The binder covered a mostly helical face of its target, a SiaC family regulatory phosphoprotein domain-containing protein from Crocinitomicaceae. This surface ran from the target's N-terminal strand to a helix and the acidic loop just before it.

Target sequence: MSVNIEASIKTPAINMSETDGSISIKGISIPEDPHEFYGPLIQAISEYKTTPAERTALNLHLEYFNTSSTLIIRNLIKELHGIKTKTELVVNWFFESDDEDMKEAGEEFALLFADIKFNVTPVDSFA

Starting nanobody, numbered sequentially along the chain: QVQLQESGGGLVQAGGSLRLSCAGSGRFSDLRLTAWFRQAPGKEREFVSSITRSENIKVYRDSVKGRFTIARDNAANAVYLQMNSLKPEDTAVYYCAAMGYNFRFDYWGQGTQVTVSS

Modelled complex:
């Protein structure tokens, strides 16, 4: 199964491939209805957990996100943490080099999930 | 309180079509994601397709993509699954389900049987 959602002004692009074990969330996350926006991705992850790929990567390129998105992102990582014995799991938190707030957010998530391979990695630009 | 009732199942020859309906009642209009699942005898229940309340996002299991179409009628509190080019492998009990606020599918219908003969 795959999930492909194009980015909007208020919502990130979502690309998930069950076959490749890849999940990408890129852009701005301030959805008007976060439950509705993220429901399909959470459902797809729930299905993925039963027969995960050998390697699983969650790649996050967030330009900005609000408090409700924080809770959902934590839940997504927690769901994937639950299968770390079935798959080689890595979380890649990318931040633009001049974005200290996003760097600190990534470091806070990395501390919460210290037993997962969690990379907080600068890049020049998400574009 | 949410109740879901499926209809439209039946017996059809391979290559045929069926349209399943899911009627939602109670607070169904508050729920953001509705999905179809199916379970063949002796197998685990599996995801088939989902649609958001806004209809902006539709997801399909790869094996049904291009053959099945999910749709929603918010005025009727109904969700539909148009199943075309049916195969014997599509034989299962089909369930309508809705996602609660905890991101779990807590609301389920009783199921409708679909049987595809070769």
């Amino acid at each position: 199964m795959s999930v492909n959602i194009e980015a909007s002004i208020k919502t990130p692009a979502i690309n998930m491939s069950e076959t490749d074990g890849s999940i990408s969330i890129k852009g701005i996350s301030i959805p008007e209805d976060p439950h509705e926006f993220y429901g399909p991705l959470i459902q797809a992850i729930s299905e993925y957990k039963t027969t995960p790929a050998e390697r699983t990567a969650l790649n996050l390129h967030l330009e900005y996100f609000n408090t409700s998105s924080t809770l959902i992102i934590r839940n997504l990582i927690k769901e994937l943490h639950g299968i770390k014995t079935k798959t080689e799991l890595v979380v890649n938190w990318f931040f633009e080099s001049d974005d200290e707030d996003m760097k600190e957010a990534g470091e806070e998530f990395a501390l919460l999930f210290a037993d997962i391979k969690f990379n907080v990695t600068p890049v020049d630009s998400f574009a | 309180q949410v109740q879901l009732q499926e209809s439209g199942g039946g017996l059809v020859q391979a290559g045929g079509s069926l349209r399943l309906s899911c009627a939602g009642s109670g607070r169904f209009s508050d729920l953001r994601l509705t999905a179809w699942f199916r379970q063949a005898p002796g197998k685990e229940r599996e995801f088939v397709s989902s649609i958001t309340r806004s209809e902006n996002i539709k997801v399909y299991r790869d094996s049904v993509k291009g053959r099945f179409t999910i749709a929603r009628d918010n005025a009727a509190n109904a969700v539909y699954l148009q199943m075309n080019s049916l195969k014997p492998e599509d034989t299962a009990v089909y369930y309508c389900a809705a996602m609660g606020y905890n991101f779990r599918f807590d609301y389920w219908g009783q199921g409708t049987q679909v049987t595809v003969s070769s």

Nothing was measured in a lab: the structures were computed, and each effect was called from a model's assessment of the interface.

In the starting model, the nanobody's CDR1 and CDR2 gathered around target D33, E36 and P40, while CDR3 lay along target H35 to Q43. Framework residues reached target M1, S2, Q43 and E47. Each mutant was built on the running best and compared with it.

The first mutant, F103P, replaced a CDR3 ring that rested against target H35, G39, I42 and I72. Its predicted effect was to weaken binding greatly. The model could no longer place the binder reliably, probably because proline cannot fill that partly hydrophobic patch and also constrains the loop.

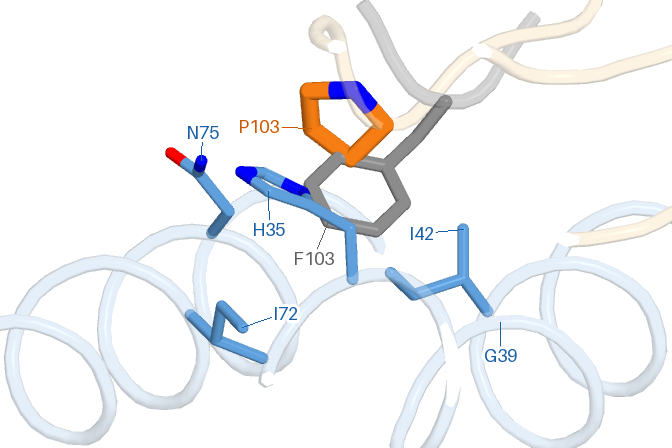
F103P near target H35, G39, I42 and I72, with the old side chain gray, the new one orange and target residues blue. The close-ups each come from a single predicted structure, whose polar contacts are dashed; a bond that most other predictions lack is treated as absent in the text.

R32K changed a CDR1 arginine that touched target D33 and E36 and formed a salt bridge with D33. With it applied, binding was predicted to be reduced. Lysine kept those contacts and added target H35, but hydrogen bonds from binder K65 to target S2 and binder Y101 to target H35 disappeared. Keeping the charge was apparently not enough.

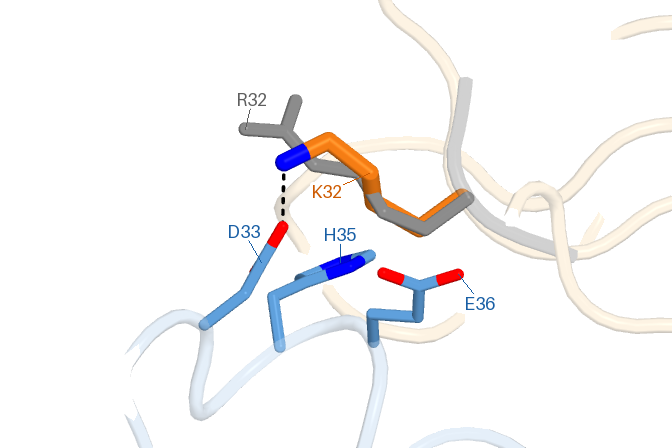
R32K beside target D33, H35 and E36.

R53H altered a CDR2 arginine with a salt bridge to target D33 and a backbone hydrogen bond to target E36. Grafting it onto the running best greatly improved the modelled grip, and it was carried forward. Histidine kept only the backbone bond, while binder Y101 exchanged its hydrogen bond to target H35 for packing. Relief of crowding with binder R32 near target D33 may have helped, but the contacts left the size of the gain unexplained.

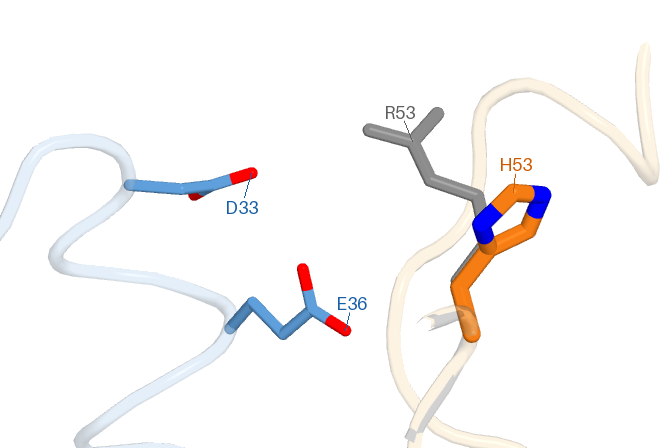
R53H with target D33 and E36.

I57M replaced a CDR2 isoleucine lying against target I5 and P40. Following this substitution, the complex was predicted to be less stable. Methionine touched target V3 instead of I5, and binder H53 lost its backbone bond to target E36. A compact, branched side chain may seat this loop better.

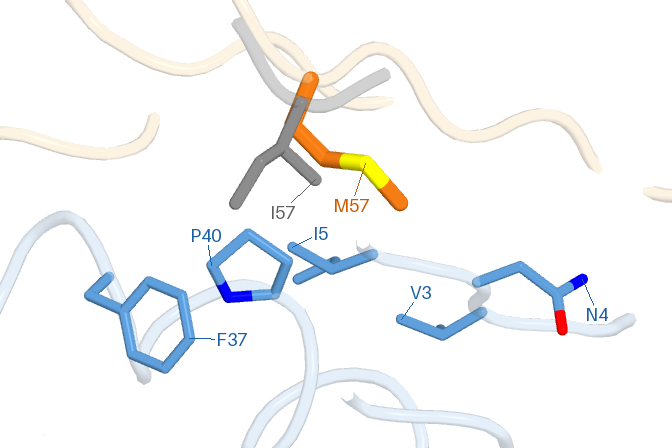
I57M among target V3, I5, F37 and P40.

G100L put a side chain on a CDR3 glycine whose backbone hydrogen-bonded to target H35. The computed effect was much weaker binding. Leucine found no lasting contact, and binder M99 also lost H35, suggesting that the loop needed glycine's small size or backbone freedom.

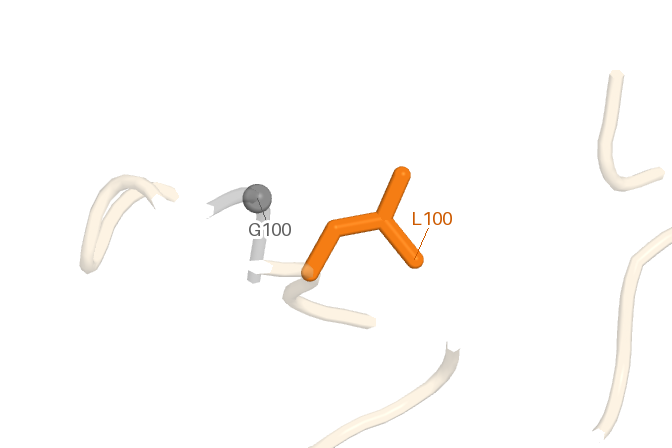
G100L, with no target residue close enough to be drawn.

R32N and Y101T came together, removing the arginine paired with target D33 and the CDR3 tyrosine resting on target H35. With both applied, predicted binding was sharply reduced. N32 touched only target E36. T101 made a backbone bond to H35, but binder M99 and G100 lost their contacts there. A looser hold around D33 and H35 was a plausible cause, though neither substitution could be blamed individually.

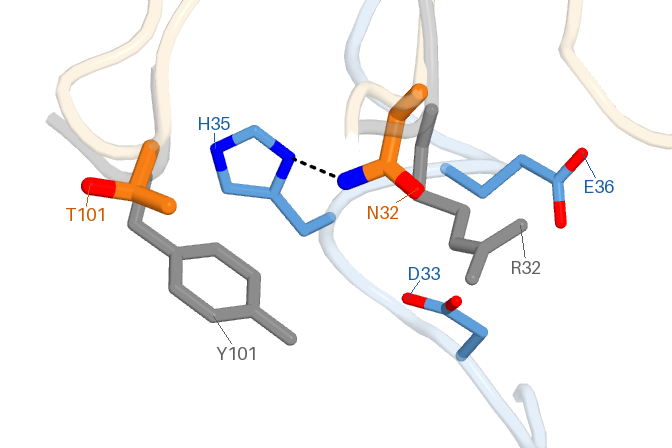
R32N and Y101T near target D33, H35 and E36.

Y101F removed just the hydroxyl from the tyrosine against target H35. It left the modelled grip about unchanged and was not kept. Phenylalanine made the same contact, so the hydroxyl seemed dispensable in this design.

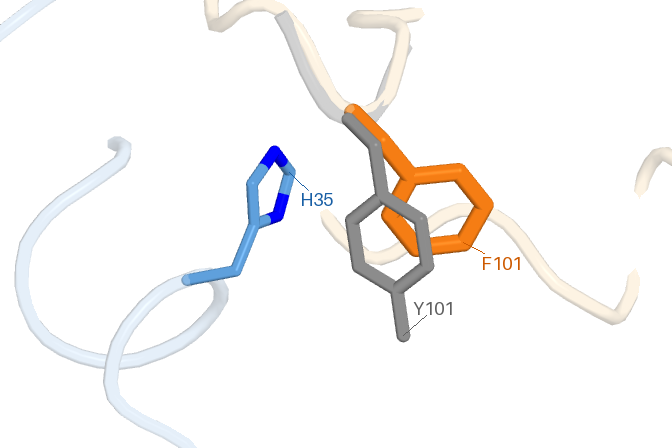
Y101F beside target H35.

E55L replaced a CDR2 glutamate that had no persistent contact with the target. The resulting complex was predicted to be more stable, and this mutant became the running best. Leucine nestled against target E36 and F37 and made a backbone bond to E36. Binder R32 gained a salt bridge to E36, and binder M99 reached target G39. The gain probably came from adding nonpolar contact while removing a negative charge near an acidic patch.

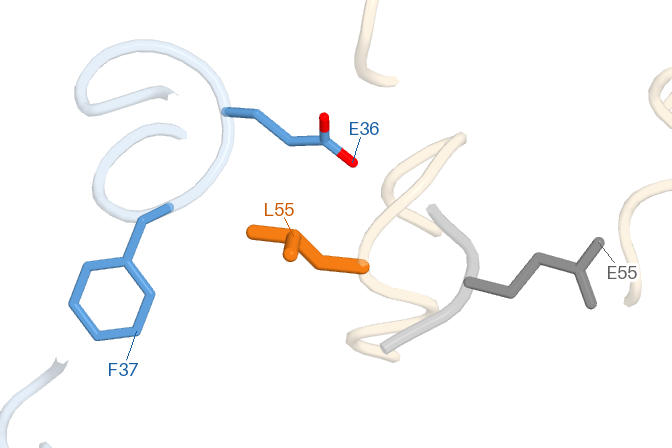
E55L with target E36 and F37, the old binder laid onto the new pose.

L33Y and I57L changed a CDR1 leucine touching target G39 and P40, along with the isoleucine touching target I5 and P40. Together they were predicted to weaken binding greatly. Y33 extended to target Q43, while L57 kept target I5 but traded P40 for F37. The fit around P40 may be sensitive to shape, although the two effects could not be separated.

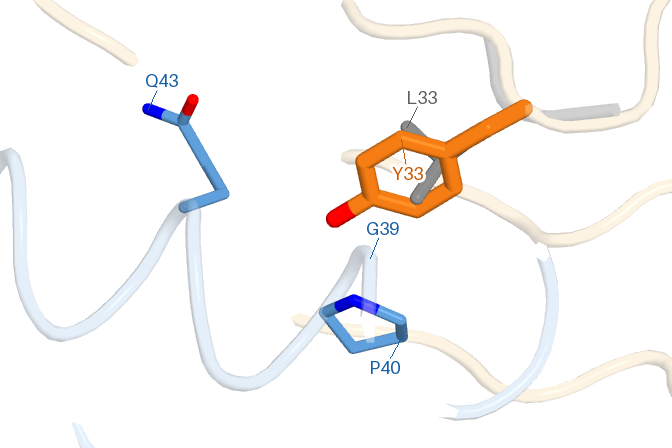
L33Y against target G39, P40 and Q43.

H53R restored arginine where histidine made a backbone bond to target E36. With it applied, predicted binding was roughly maintained, and the running best kept histidine. The salt bridge to target D33 returned, but binder R32 lost its bridge to E36, and binder L33 and M99 left target G39. These changes may have cancelled out. Histidine's earlier advantage did not hold once L55 was present.

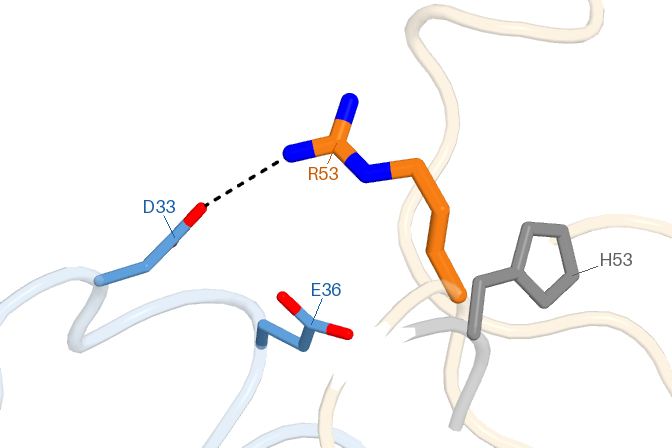
H53R near target D33 and E36.

S50P replaced a CDR2 serine that only grazed target Q43. Grafting it onto the running best loosened the modelled grip severely. Proline merely brushed target P40, so direct contacts explained little, and it may instead have distorted the base of CDR2.

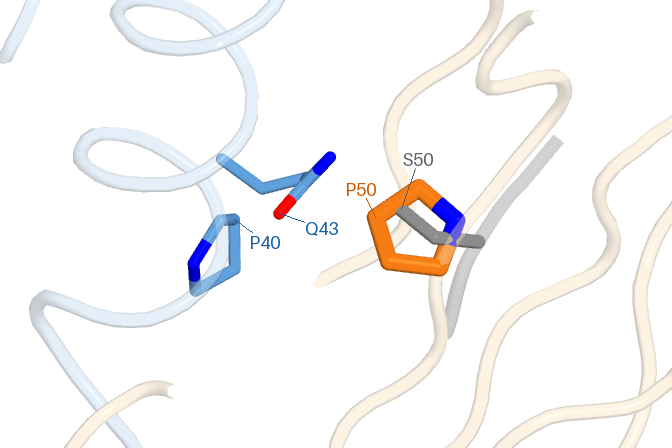
S50P near target P40 and Q43.

Y101L replaced the tyrosine, which in this running best made a backbone bond to target H35. The complex was predicted to be about equally stable, and the substitution was not kept. Leucine had only a faint contact with H35, suggesting that an aromatic ring was not essential here.

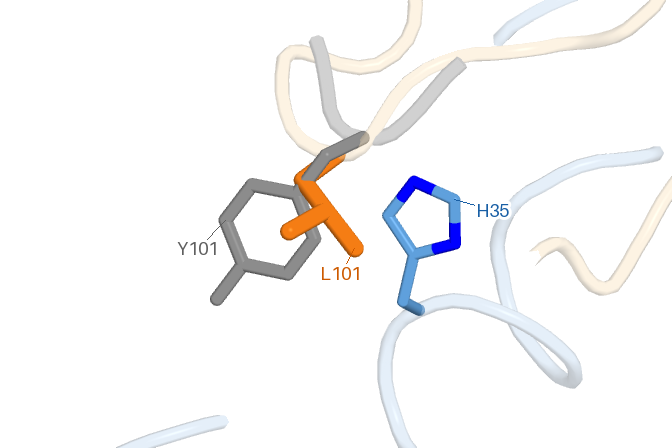
Y101L beside target H35.

S50A took the hydroxyl off the serine at the edge of target Q43. Its computed effect was to weaken binding greatly. Alanine had no lasting target contact, binder M99 and G100 lost target H35, and binder D62 moved near the like-charged target E18. Since proline also fared badly, the serine hydroxyl may support the binder's own loop arrangement.

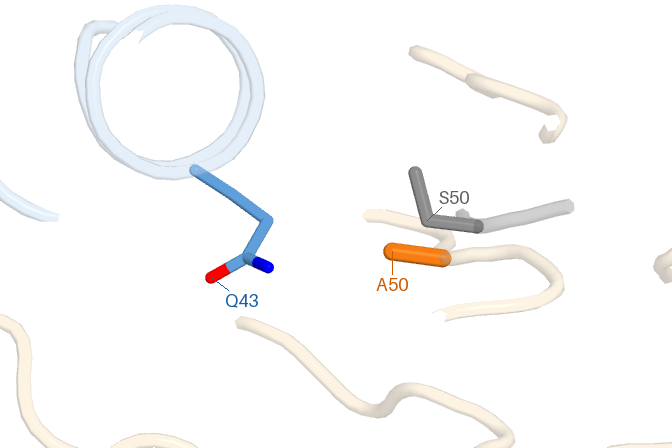
S50A near target Q43.

R32L and H53R together replaced the arginine bridging target D33 and E36 and the histidine whose backbone bonded to E36. With both applied, predicted binding was enhanced, and the pair was carried forward. L32 lay against target H35 and E36, while R53 took over the salt bridges to D33 and E36. Binder Y101 gained a hydrogen bond to target D33, and binder L33 and M99 shifted toward target Q43.

Because H53R alone had made little difference on the same background, the gain probably came from R32L, either itself or by making room for R53. One arginine seemed sufficient for this acidic patch.

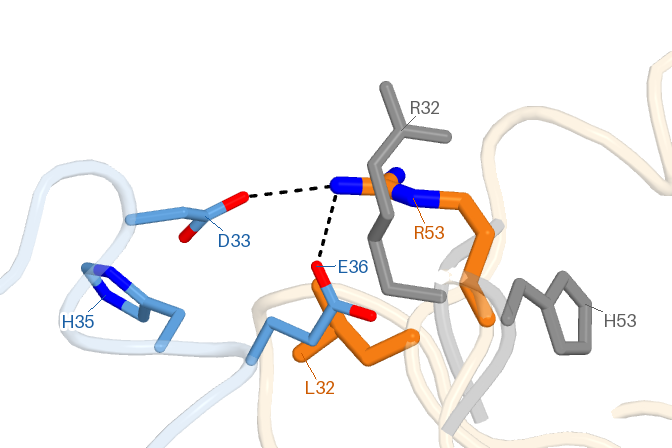
R32L and H53R around target D33, H35 and E36.

M99Y enlarged a CDR3 methionine that touched target Q43. Adding it to the running best loosened the predicted grip. Tyrosine contacted target G39 and hydrogen-bonded to its backbone, but neither it nor binder L33 retained Q43. The rigid ring probably fitted less well than flexible methionine.

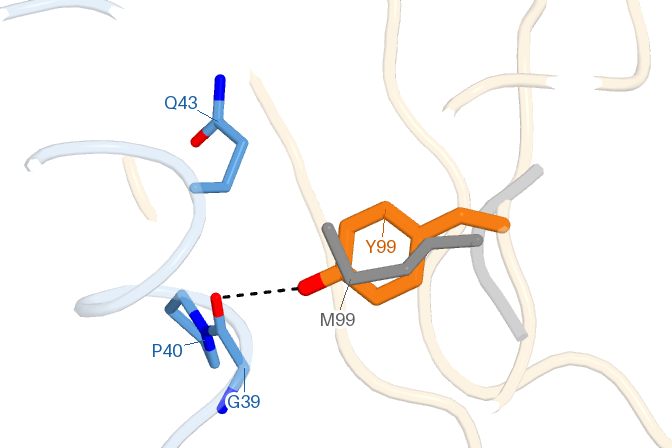
M99Y near target G39, P40 and Q43.

The best design overall carried R32L and E55L, with position 53 back at its original arginine. Its interface was modelled with confidence, and it was predicted to bind far better than the starting nanobody.

Final sequence: QVQLQESGGGLVQAGGSLRLSCAGSGRFSDLLLTAWFRQAPGKEREFVSSITRSLNIKVYRDSVKGRFTIARDNAANAVYLQMNSLKPEDTAVYYCAAMGYNFRFDYWGQGTQVTVSS

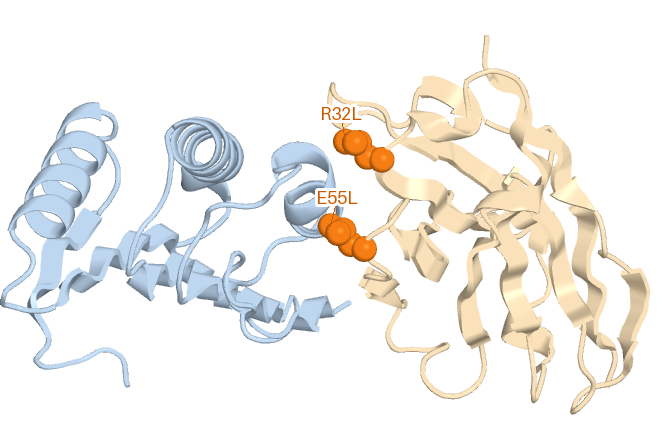
The final complex, with the target pale blue, the binder pale orange and the side chains that differ from the start as orange spheres.

On this target, the predictions favored an arginine at binder position 53 facing target D33 and E36, provided it was paired with leucine at 32 against target H35 and E36. They also favored leucine over glutamate at 55, beside target F37. The hydrophobic contacts worth preserving were binder F103 on target H35, G39 and I42, binder L33 and I57 around target P40, and binder M99 at target Q43. Binder position 101 tolerated phenylalanine or leucine, though both were tried before its tyrosine bonded to target D33. The framework contacts were never substituted, so their importance remained untested.

The predictions argued against replacing binder S50 or G100, and against proline at 103, lysine at 32, methionine at 57 or tyrosine at 99. The pairs R32N with Y101T and L33Y with I57L were also strongly disfavored.